Side-chain edits in a minibinder against a Fis family transcriptional regulator

The target, a Fis family transcriptional regulator from Eubacteriales, or possibly one domain of it: MKGKHTIRISDNRVRYEFTIKRNITIIRGDSATGKTTMLEMLDNYVRLGYESGIHVECDVPVDTYMTDNRRSDWKTRLETMEGSIVFIEEMNTFIKTREFAEYVSKSDSYYVLVSRWDLKNLPYSVEEIYKLTEKGKYPKAKQVYNSLEKY

The starting 70-residue minibinder: QRLTPDEVIDYLKANFPRYTKPLNEMRRLIAEAAADLDDGDGDDRDEIAAEYDFYTAKLKKHYRQLVAAQ

Predicted structure:
């Protein structure tokens, strides 16, 4: 995958808008303080489509990789997602391996590692590290606008 | 009438050839799960059904997103 891809995620309460431009990005601060997180909204959209009440806008497919303790075949799953922007929940242990870094270097996908806290002890470098930041409301809209700030 | 997984895959491969490789992987995994469900031995049936549902849902997602991006 090449270039910059802007992703817009929204429901009736909240909007997220940001651009992904590298093969690995870290987004921290996806909070679950009593409300649906960005990653949960994305996963609901991926599973349910329009029935989720979630709108997702991007010029390439968007996918999620939620933590699944039943499976060890992460390569097989990521192969079904090639050509996508894949949002990976931080608790997936495979992202902490050099094997994952090697896969990413050959992949046609962009990967976004999503965490609540600092993601540490990776055996590879990540230049694109951001936090989700609330930017306020649009006039006359009740949606809370969120974007990325460089960390 | 809903399209079968194979019909969706054939359509997507013809119209979005960039995604041929992931679509072939989904076809293989869906077919393996379907065959295993037809086997009828019940010890891991719920897990096999979950695999079938996972990959068929992923295929439907690819259809939605690729068609909308056109």

The site takes in two helical patches of the target, around Y45 and V46 and from T76 to M81, together with the strand bearing V62 and D63 and several nearby loops. The binder meets it with helices 2 and 3 and the loop before helix 2. All structures here are predictions, and each verdict on binding is computed from them, not measured.

1. Y19E replaces a binder loop tyrosine that rests on target P61 and G83 and hydrogen-bonds to the G83 backbone. Set against the starting design, the mutant's predicted affinity comes out far behind. The model cannot place it reliably, probably because glutamate cannot stand in for a ring lying against proline and glycine.

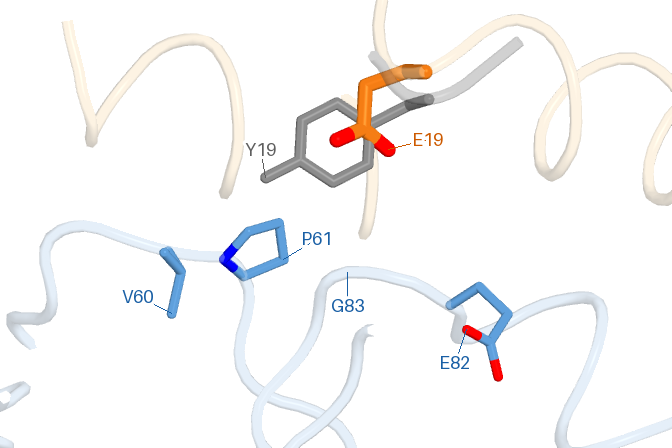
Y19E laid onto the earlier pose, with the old side chain gray, the new one orange, and target V60, P61, E82 and G83 blue. Here and below, any dashes link polar atoms that lie close in one sampled model; the description keeps to bonds found in a majority of the models.

2. A50W enlarges a residue on binder helix 3 that only grazes target R70. Computed affinity turns out essentially unchanged, so the start remains the current lead. The indole does lie against R70, but covering a flexible arginine seems to be worth little.

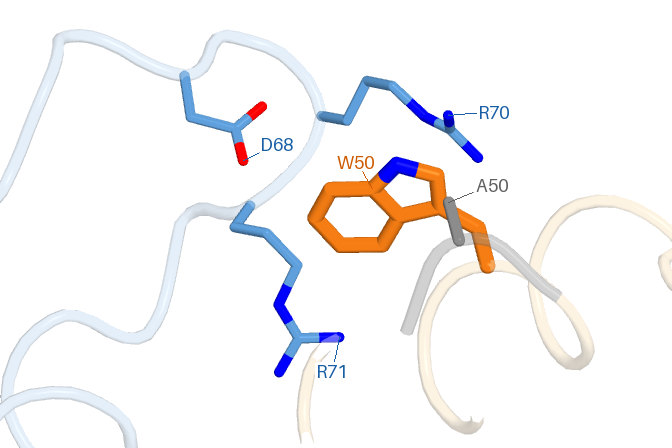
A50W beside target D68, R70 and R71.

3. Y19K puts a positive charge in place of the binder ring that sits on target P61 and G83. This mutant is predicted to bind far less avidly than the current lead. No dependable pose emerges, and since both charges fail, the likely cause is loss of the tyrosine's packing and hydrogen bond.

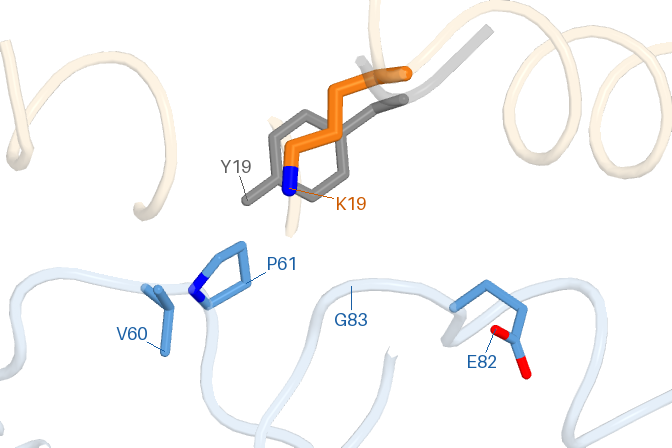
Y19K superimposed on the earlier pose, near target P61 and G83.

4. K61S shortens a lysine on binder helix 3 that touches target V46, forms a salt bridge with D63 and hydrogen-bonds to the V62 backbone. The edit is predicted to improve binding, and the mutant becomes the current lead. Serine keeps only the V46 contact, but binder Y55 now meets target R77 and binder K58 reaches target V46, while binder E51 draws near the like-charged target D73. A small residue may let the helix settle better, outweighing the lost bonds.

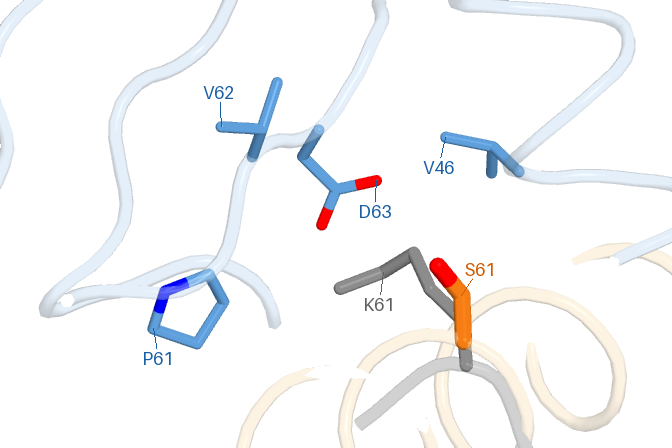
K61S with target V46, P61, V62 and D63.

5. E25R reverses a charge on binder helix 2 that sits close to another acid, target E79. Modelled affinity comes out about even with the current lead's, and the edit is left behind. Arginine makes a salt bridge to E79, but the cost of shedding water may cancel the gain.

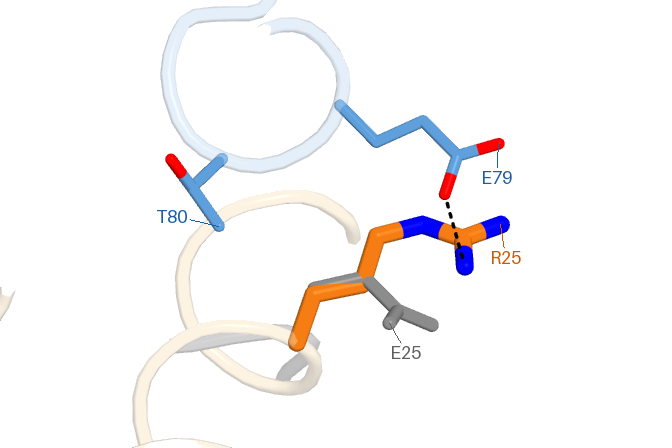
E25R next to target E79 and T80.

6. R28K swaps basic residues at a position on binder helix 2 with no persistent target contact. Predicted affinity turns out much the same. Lysine finds no partner either, and the charge is conserved.

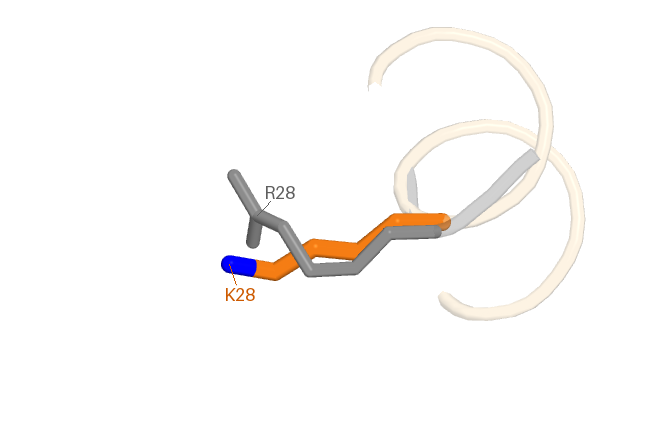
R28K, with no target residue near enough to draw.

7. H62Y replaces a histidine on binder helix 3 that hydrogen-bonds to target D63. The mutant is expected to bind about as well as the current lead. Tyrosine leans on target M81 and bonds to the backbone of M81 and E82, while binder Y55 and K58 lose their packing against target R77 and M81, respectively. It looks like an even trade.

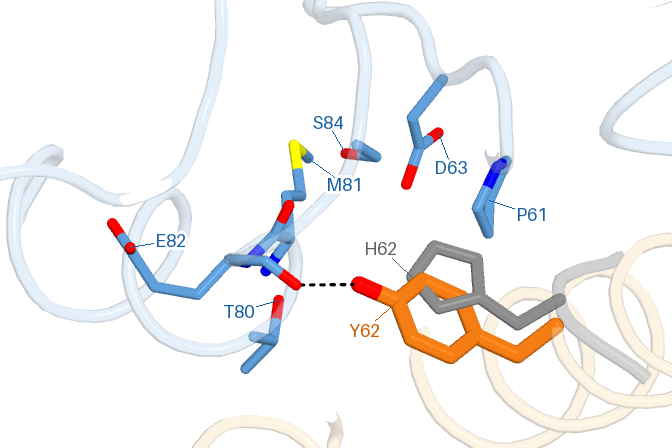
H62Y among target D63, M81 and E82.

8. K58E reverses the charge of a binder lysine that pairs with target D63, hydrogen-bonds to T64 and lies against V46 and M81. By the prediction, this severely impairs binding. The complex has no trustworthy pose, plausibly because the new carboxylate would face that of target D63.

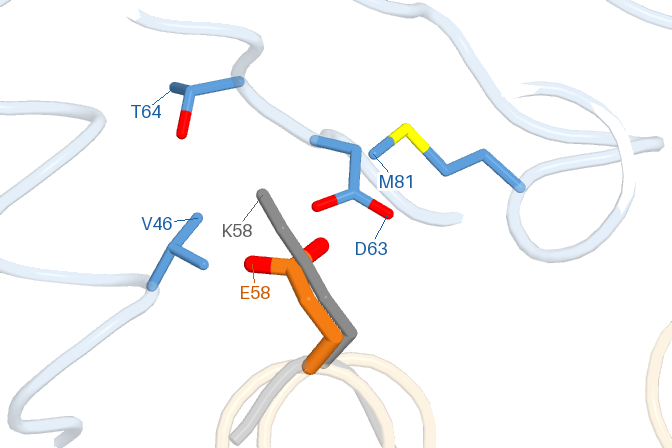
K58E laid onto the earlier pose, with target V46, D63, T64 and M81.

9. S61F puts a ring where the binder's serine touches only target V46. Against the current lead, computed affinity comes out far behind. Phenylalanine reaches target Y45, V46, V62 and D63, yet binder Y55 lets go of target R77, and binder K58 loses target V46 and its bond to the T64 backbone. The packing that arrived with serine is undone, which suggests that bulk here props the helix off the surface.

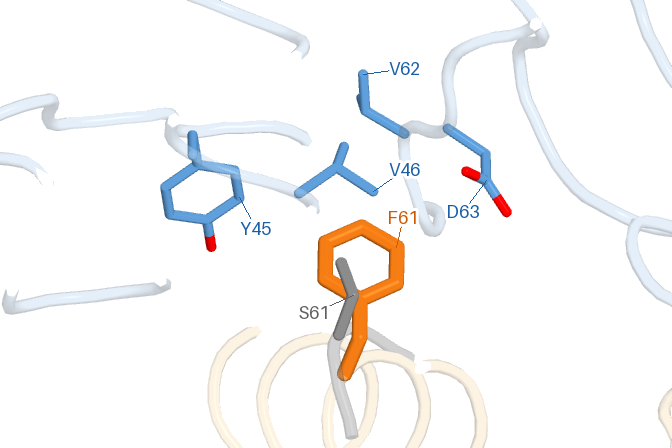
S61F against target Y45, V46, V62 and D63.

10. E47A removes an acid on binder helix 3 that has no regular partner on the target. Modelled affinity turns out about unchanged. Alanine merely brushes target R71, as befits a position on the rim.

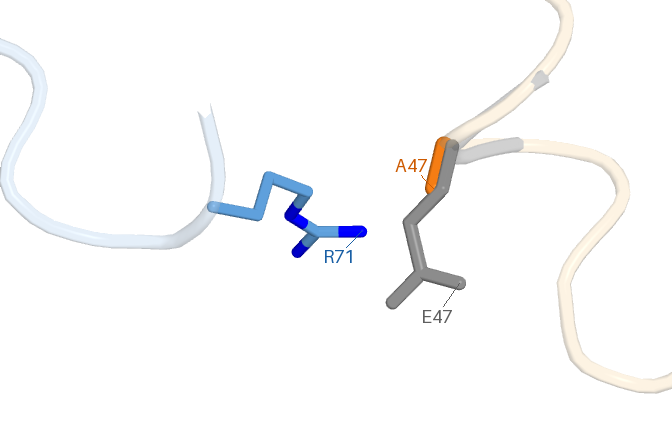
E47A near target R71.

11. Q65Y replaces a binder glutamine that fits against target Y45, P61 and V62 and hydrogen-bonds to the V62 backbone. The mutant is predicted to bind less avidly than the current lead. Tyrosine extends the packing to target V56 and V60, and binder H62 gains a bond to target S84, but the V62 hydrogen bond is gone. Satisfying that strand's backbone apparently matters more than covering extra surface.

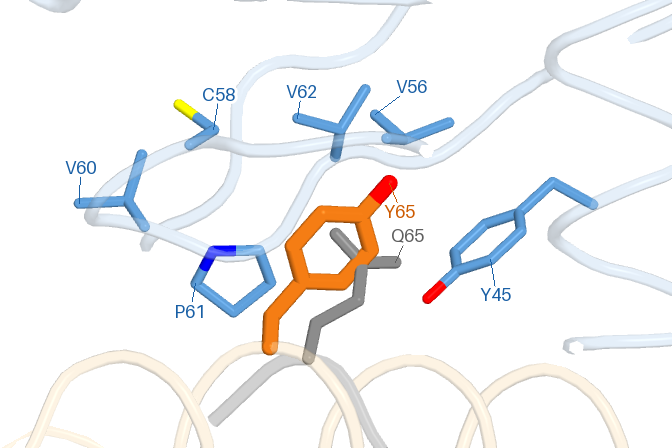
Q65Y with target Y45, V56, V60, P61 and V62.

12. R64F changes a binder arginine that bonds to the backbone of target Y45 and V46 and lies over G49 and Y50. In the model it makes no real difference to binding. The ring covers target Y45, G49 and Y50, which may offset the lost backbone bonds and two other lost contacts, binder K58 with target V46 and binder H62 with target D63.

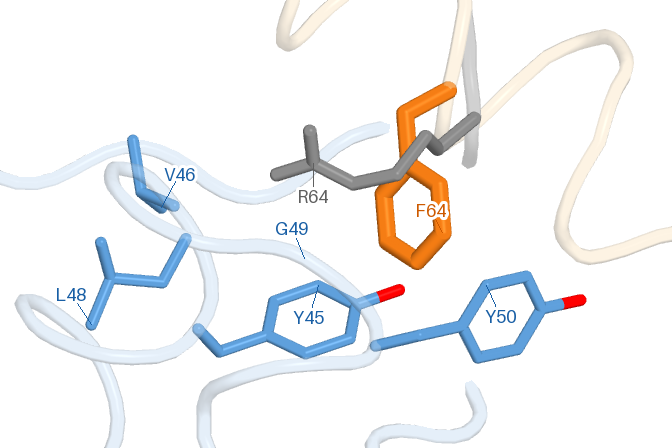
R64F beside target Y45, V46, G49 and Y50.

13. I48D puts an acid in place of an isoleucine on binder helix 3 that makes no lasting contact with the target. Predicted affinity comes out level with the current lead's. Aspartate also stays out of the interface, which probably explains the indifference.

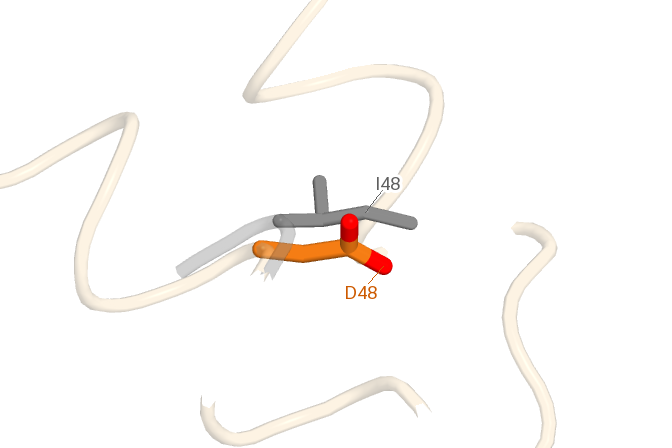
I48D, with no target residue within drawing range.

14. A33N adds an amide on binder helix 2, where alanine does not consistently meet the target. Computed affinity turns out about the same. Asparagine likewise finds nothing to hold.

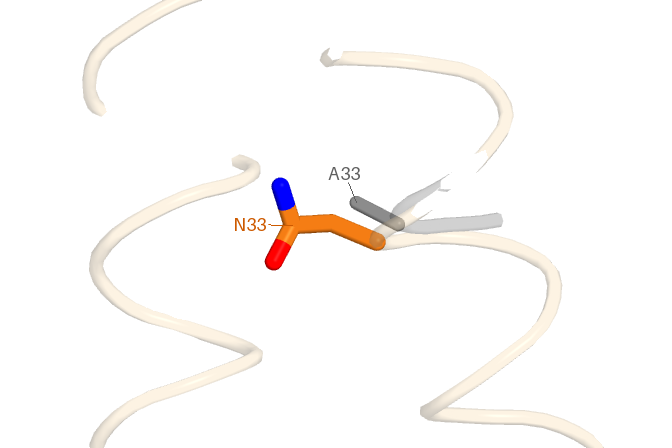
A33N, with no target residue close enough to show.

15. K21R exchanges a lysine on binder helix 2, also without a stable target partner, for arginine. The mutant is expected to bind roughly as well as the current lead. The charge is kept, and the guanidinium picks up no lasting contact.

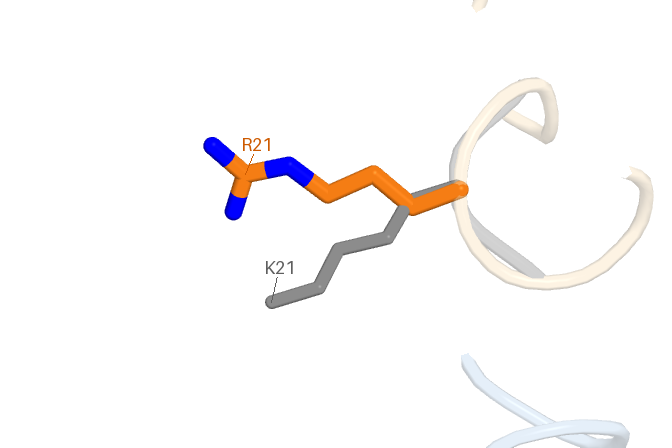
K21R, with the target too distant to appear.

16. K58L puts a hydrophobic side chain in place of the binder lysine that engages target V46, D63, T64 and M81. It is predicted to improve binding, and joins K61S in the current lead. Leucine gives up the polar bonds and nestles against target T80 and M81, while binder H62 gains packing with target D63 and binder R64 a hydrogen bond to target Y45. So the position needs no positive charge. Leucine is probably cheaper to bury than lysine, whereas glutamate would add repulsion to the cost of burial.

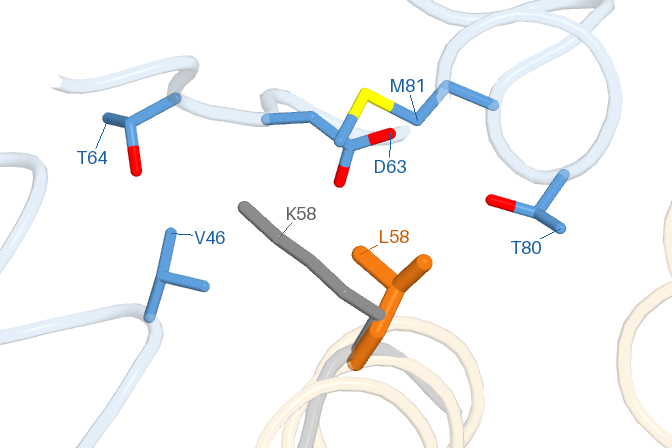
K58L among target V46, D63, T64, T80 and M81.

17. E51I removes a glutamate on binder helix 3 that bridges target R71 and R77 while lying near D73. Set against the current lead, predicted affinity comes out far behind. The model finds no convincing pose, suggesting that the two salt bridges anchor this part of the helix and far outweigh any repulsion from target D73.

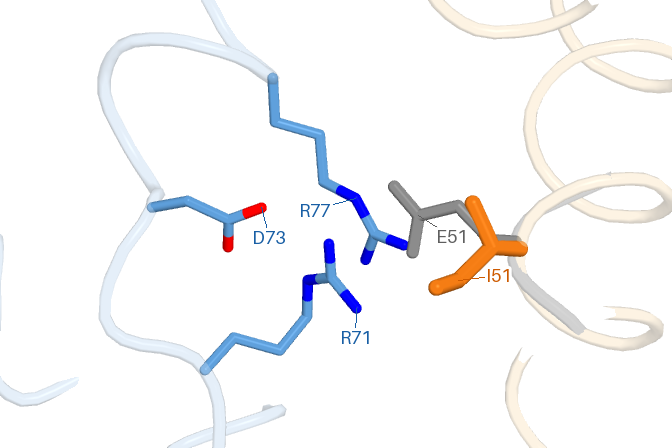
E51I overlaid on the earlier pose, with target R71, D73 and R77.

The best design of the series is K61S/K58L, which has a confidently modelled interface and ranks far above the start in predicted binding: QRLTPDEVIDYLKANFPRYTKPLNEMRRLIAEAAADLDDGDGDDRDEIAAEYDFYTALLKSHYRQLVAAQ

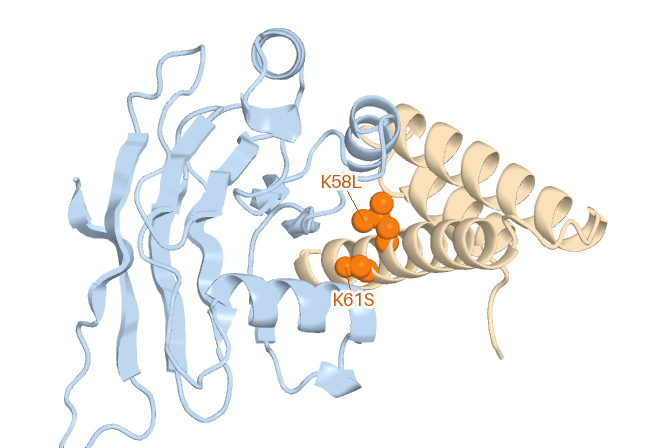
The whole final complex, with the target pale blue, the binder pale orange and the K61S/K58L side chains as orange spheres.

For this target, the predictions favor a binder that keeps Y19 against target P61 and G83, an acid at position 51 to meet target R71 and R77, and a glutamine at 65 to bond to the target's V62 backbone. Along binder helix 3 they prefer leucine at 58, against target T80 and M81, and a small residue such as serine at 61, opposite target V46. Binder positions 25, 50, 62 and 64 each accept the one alternative tried without a predicted gain, as do the outlying 21, 28, 33, 47 and 48. The things to avoid in the binder are a charge at 19, a hydrophobic replacement for the acid at 51, an acid at 58, and an aromatic ring at 61 or 65, where touching more of the target comes with weaker predicted binding.